# Shaping a helical minibinder against a cupin domain

A proline, set between a glycine and another proline in a surface loop, was the most distinctive residue of the site studied here. It belonged to a cupin type-2 domain-containing protein from Candidatus Microthrix parvicella, the target of a 93-residue, three-helix minibinder. All structures and binding effects were estimated by computation, and none was tested experimentally.

Target sequence: MDEHSGEIEPGTVIDMAGEVIGLSASHGEACLMAHGSGPPVRLEGHTIGLGSLTADSMPPHSGEMHPDGDEVLITVSGVIDVDLELDSGTRTVRVGPGQALVVPKGVWHLIRLVEPGQVVNITPGPRGEHRPLAPIPG

Starting design: SEKRGDRIRIRFQVAYYWIDKLIQWIEFLPPTPQRREYIAQLEQAIDEAEGALDELEAAAEAGEAPLTEERVREYRAALRRARETLRRVQAEL

The binder's first helix ran along the site, with Trp18, Lys21, Leu22 and Trp25 gathered around that proline, the target's Pro39. Each variant was built from the best design so far and compared with it.

## The first helix and the proline loop

The first variant paired D6R and W18Y in helix 1, and came out ahead in the prediction. Binder Asp6 had hydrogen-bonded to target His27; arginine lay against that ring and formed a salt bridge with target Glu29, plausibly suiting the acidic surroundings better. Tyr18 lost the tryptophan's hydrogen bond to the backbone of target Pro39 but still covered Pro39 and Val41. Both replacements were kept, their separate contributions unknown.

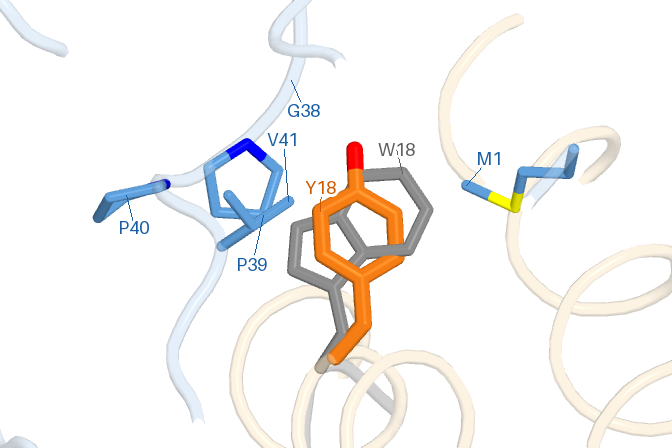
W18Y beside target Pro39 and Val41, with the old side chain gray, the new one orange and target residues blue. Only one of the repeated predictions is pictured each time, with dashes for its possible hydrogen bonds; the discussion ignores those that don't recur across predictions.

Y17L, L22H, Q24F and W25F, all in helix 1, were together predicted to diminish binding sharply and were discarded. The original residues had touched target Pro126, Pro39, His130 and the proline loop. The variant could not be placed reliably on the target, leaving its contacts and the responsible replacement uncertain.

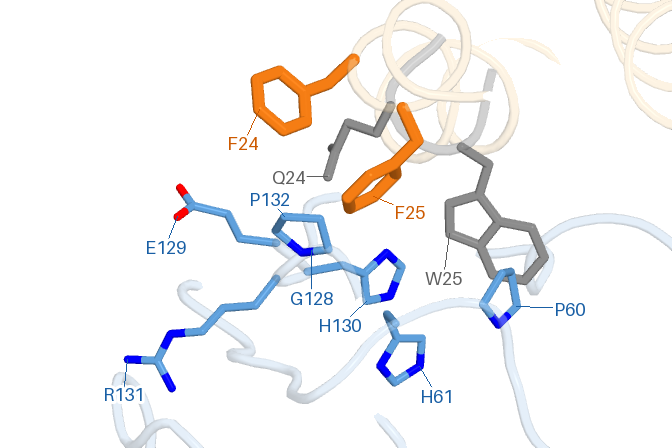
W25F and Q24F, laid onto the earlier pose, near target Pro60, His130 and Pro132.

L22I, in the same helix, made essentially no predicted difference. Isoleucine rested against target Pro39 as leucine had, suggesting that either nonpolar shape sufficed. Leucine stayed.

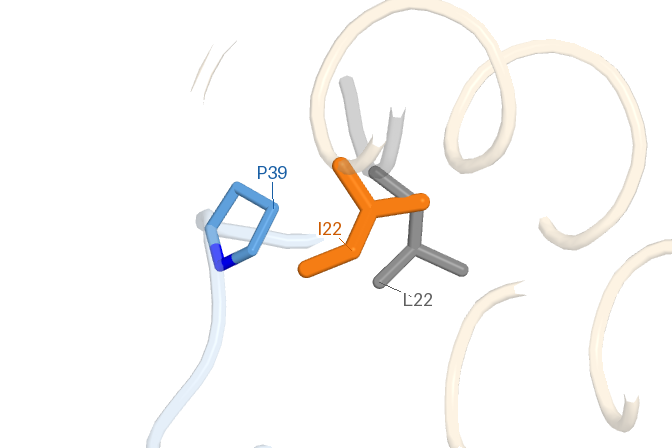
L22I beside target Pro39.

For Y17K in helix 1 with Y38I in helix 2, the predicted effect was strongly negative. Lys17 still reached target Pro126, but binder Gln13 lost its hold on target Glu44. Ile38 only grazed target Ser37 and Gly38, lacking the hydroxyl that could bond to the Ser37 backbone. Both tyrosines were retained.

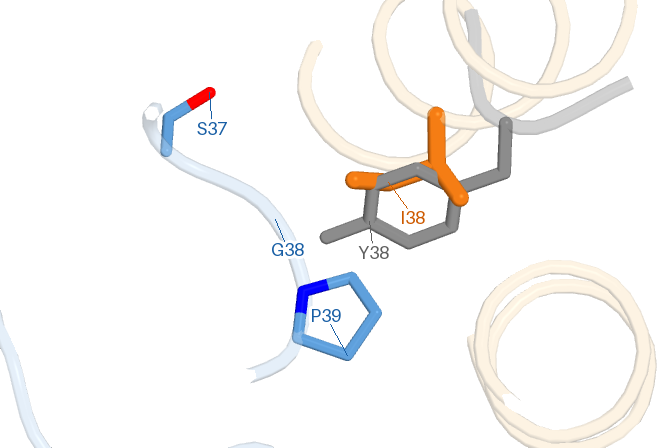
Y38I near target Ser37, Gly38 and Pro39.

Q24E, late in helix 1, was expected to help and was adopted. The glutamine had hydrogen-bonded to the backbone of target His130, whereas glutamate made no lasting contact. Binder Trp25 also lost its bond to His130, while Ile10 and Tyr17 gained contact with target Ser24 and Glu44, respectively. The benefit may therefore have come from a subtle reseating of the helix.

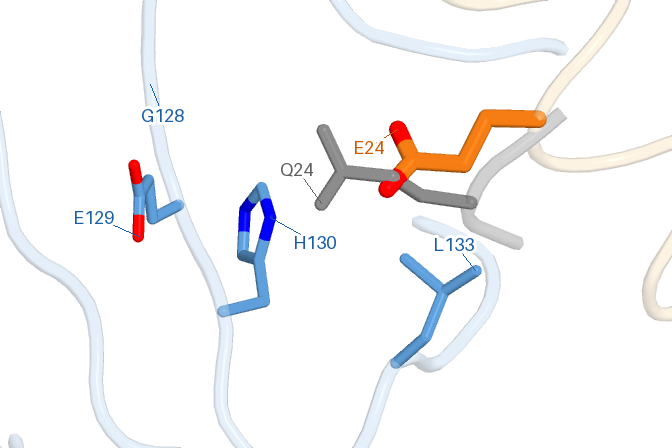
Q24E near target Gly128, Glu129 and His130.

## The acidic patch and the middle of the interface

A variant combining R6N and Y18F in helix 1, F28L in the following loop and E48K in helix 2 fell far behind in the prediction and was dropped. Asn6 reduced the salt bridge with target Glu29 to a hydrogen bond, and binder Lys3 lost its bridge to target Glu7. Phe18 preserved the tyrosine's packing, Leu28 touched target Pro132, and position 48 remained uninvolved. Weakened charge pairing was a plausible but unisolated cause.

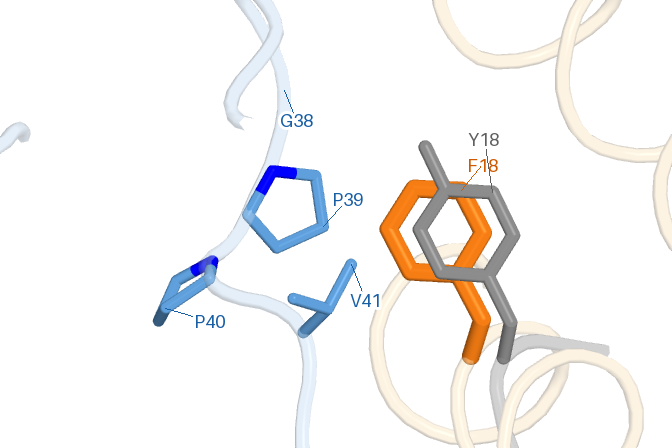
Y18F beside target Pro39 and Val41.

K21P in helix 1 and A45K in helix 2 were jointly predicted to boost binding, and both were carried forward. Pro21 gave up the lysine's hydrogen bond to the backbone of target Gly128 but stayed against Pro39, while binder Gln13 gained contact with target Leu43. Position 45 had no stable contact either way. Proline usually strains a helix, and the contacts did not clearly explain the gain.

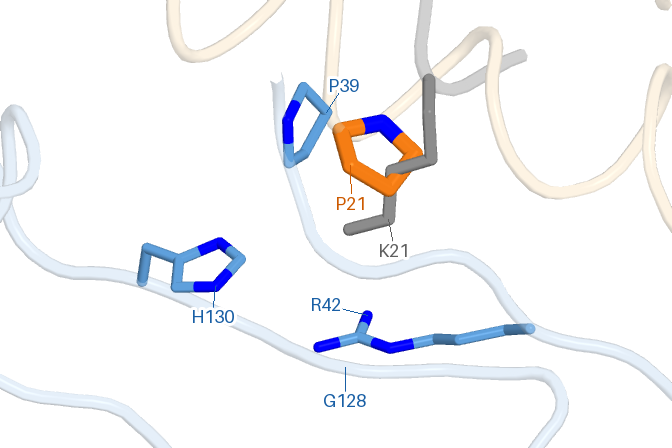
K21P near target Pro39, Arg42 and Gly128.

The helix 1 pair R6A and V14N was expected to hurt considerably, and neither was kept. Ala6 could not maintain the arginine's contact with target His27 or its salt bridge to Glu29. Asn14 still met target Met33, but offered a polar amide where valine had been hydrophobic. Either mismatch could have contributed.

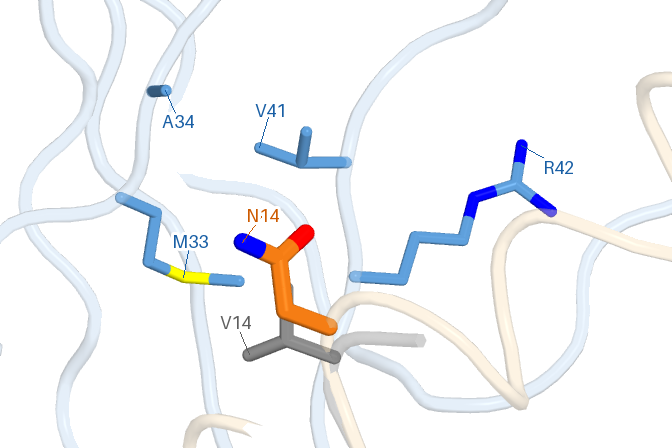
V14N near target Met33 and Val41.

## The aromatic contacts and the supporting helices

With E24N in helix 1 and Y38S in helix 2, the design came out far behind in the prediction and was set aside. Binder Glu24 had only brushed target His130, so asparagine had little direct contact to lose. Ser38, however, no longer reached target Ser37 or Gly38, and the binder shifted. A hydroxyl on so short a side chain apparently could not substitute for tyrosine.

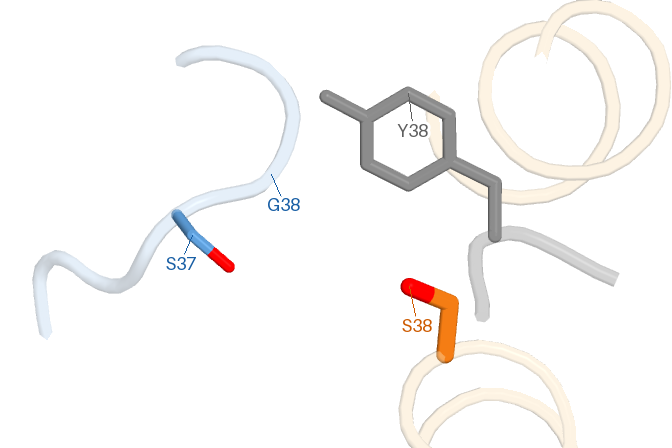
Y38S near target Ser37 and Gly38.

The predicted effect of V89A, in helix 3, was negligible. Neither side chain engaged the target, and valine remained in the best design so far.

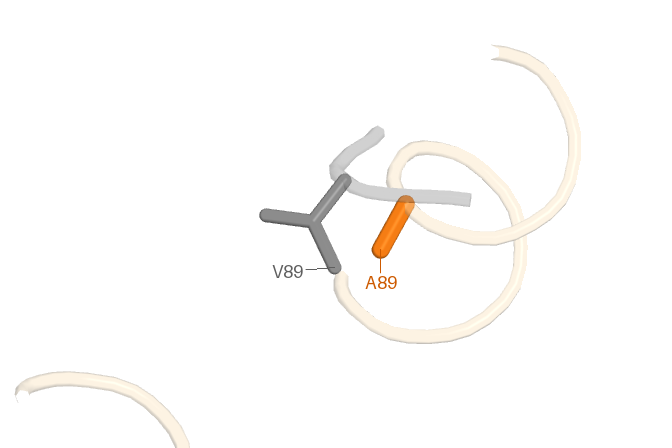
V89A, with no target residue close enough to be drawn.

W25Y alone, in helix 1, was predicted to diminish binding greatly. Tryptophan had spanned target Gly38, Pro39 and Pro60; tyrosine met Gly38, Pro39 and Pro40 in a displaced pose. Binder Arg6 and Phe28 also parted from target His27 and Pro132, respectively. The broad indole, which was retained, seemed to set the register of the helix against this loop.

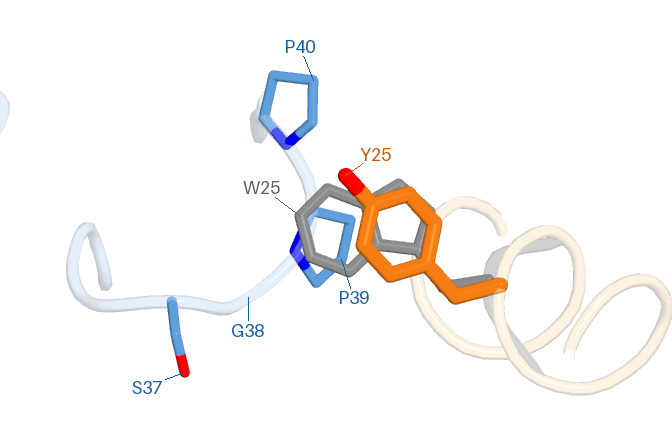
W25Y, with the old binder laid onto the new pose, near target Gly38, Pro39 and Pro40.

Y17K, now made by itself, again had a strongly negative predicted effect and was rejected. In the middle of helix 1, tyrosine had lain against target Arg42, Glu44 and Pro126 and hydrogen-bonded to Glu44. No dependable pose emerged with lysine. Although it could in principle pair with glutamate, its flexible chain was probably a poor substitute for a flat ring.

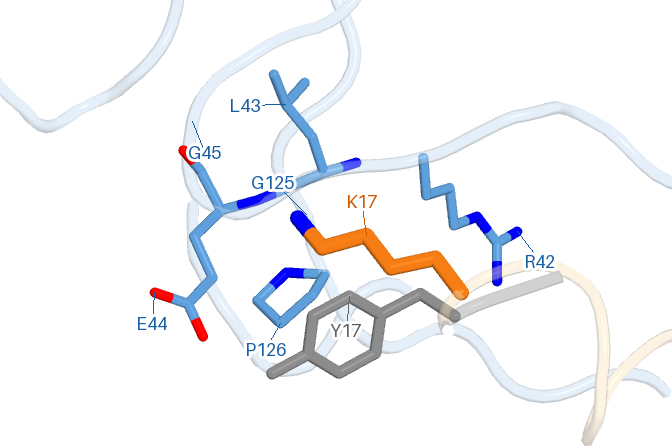
Y17K, laid onto the earlier pose, near target Arg42, Glu44 and Pro126.

R7H and W25M in helix 1, L29M in the adjoining loop and Y38N in helix 2 were collectively expected to hurt badly and were not retained. His7 exchanged the salt bridge with target Glu7 for a hydrogen bond, Met25 merely skimmed the proline loop, and Asn38 lost contact with it. Position 29 stayed uninvolved. The pose moved, consistent with the removal of both aromatic supports, though no single replacement could be blamed.

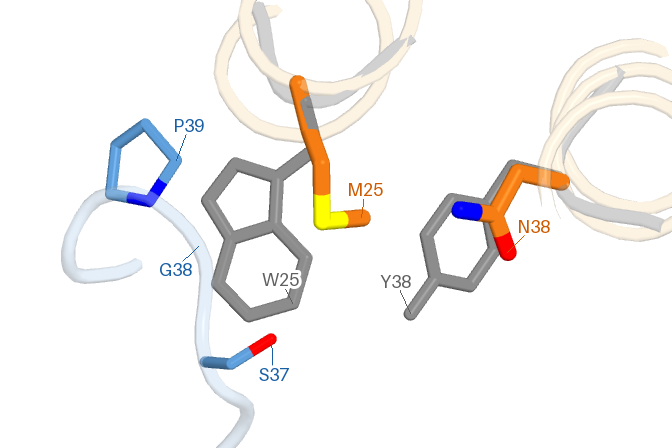
W25M and Y38N, with the old binder laid onto the new pose, near target Ser37, Gly38 and Pro39.

E48A left predicted binding practically unchanged. This helix 2 position made no persistent target contact with either residue, and glutamate stayed.

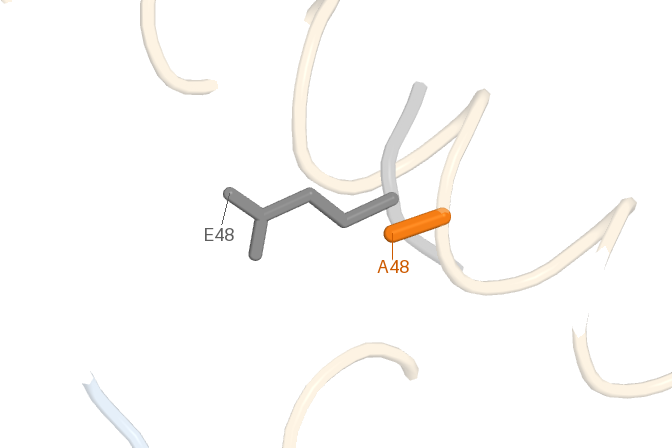
E48A, with no target residue close enough to be drawn.

Y17W with W25E, both in helix 1, was predicted to diminish binding severely and was discarded. Trp17 kept the tyrosine's neighbors and added target Leu43, but lost the hydrogen bond to Glu44. Glu25 touched only target Pro39, and the binder shifted. A carboxylate seemed ill suited to this largely nonpolar patch, and its presence prevented any separate judgment of Trp17.

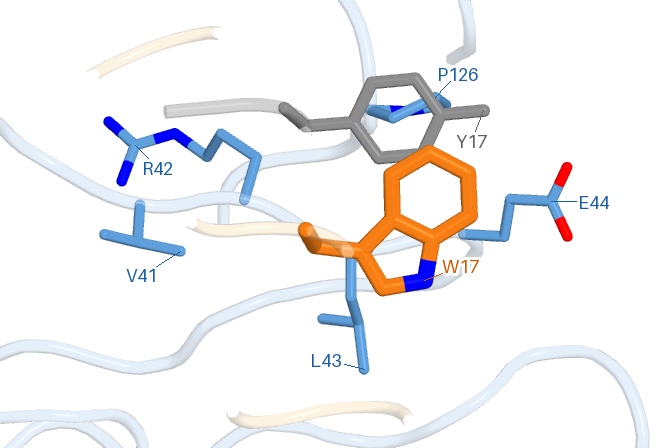
Y17W near target Arg42, Leu43, Glu44 and Pro126.

Combining F28P in the loop, E48A in helix 2, and R71E and V89A in helix 3 gave a positive predicted effect, and all were adopted. Pro28 surrendered the phenylalanine's contacts with target His130, Arg131 and Pro132, and Glu71 lost the arginine's faint contact with target Glu44. Binder Trp25 and Tyr38 also stopped packing against target Pro60 and Gly38, respectively. These losses did not explain the gain. Because the alanine replacements had been neutral individually, F28P or R71E may have mattered, perhaps through the binder's own conformation.

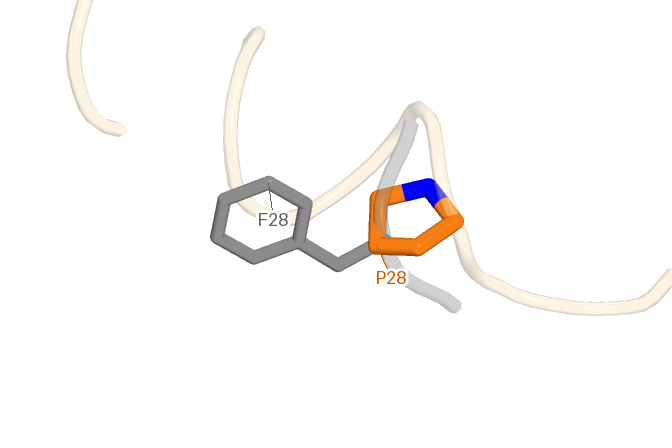
F28P, with the old binder laid onto the new pose and no target residue close enough to be drawn.

## What the target wanted from a binder

That last variant was the best overall, far ahead of the starting design in the prediction and with a confidently modeled interface. It carried D6R, W18Y, K21P, Q24E, F28P, A45K, E48A, R71E and V89A.

Final design: SEKRGRRIRIRFQVAYYYIDPLIEWIEPLPPTPQRREYIAQLEQKIDAAEGALDELEAAAEAGEAPLTEEEVREYRAALRRARETLRRAQAEL

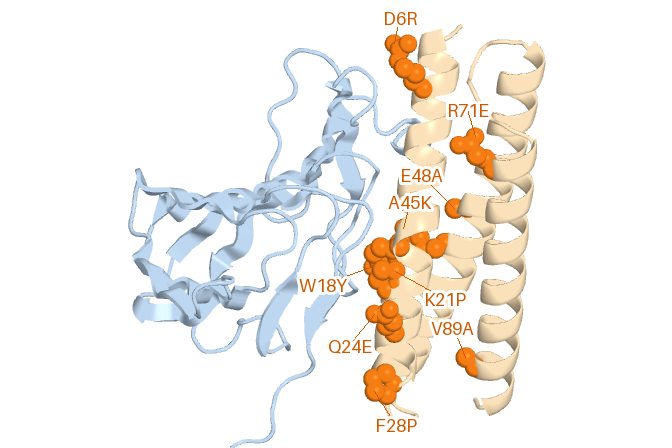
The final complex, with the target pale blue, the binder pale orange and side chains differing from the start as orange spheres.

The predictions favored, most clearly, tyrosine at binder position 17, lying across target Arg42, Glu44 and Pro126, and tryptophan at 25, covering target Gly38 and Pro39. Binder Tyr18, Pro21 and leucine or isoleucine at 22 completed the enclosure of Pro39. Evidence from combined replacements also supported basic residues at binder positions 6 and 7 opposite the target's glutamates, a hydrophobic residue at 14 against target Met33, and tyrosine at 38 reaching the backbone of target Ser37. Glutamate was preferred to glutamine at binder position 24, whereas contacts near target His130 appeared dispensable.

The changes to avoid, according to the models, were lysine at 17, smaller side chains at 25 or 38, and loss of the positive charge facing target Glu29.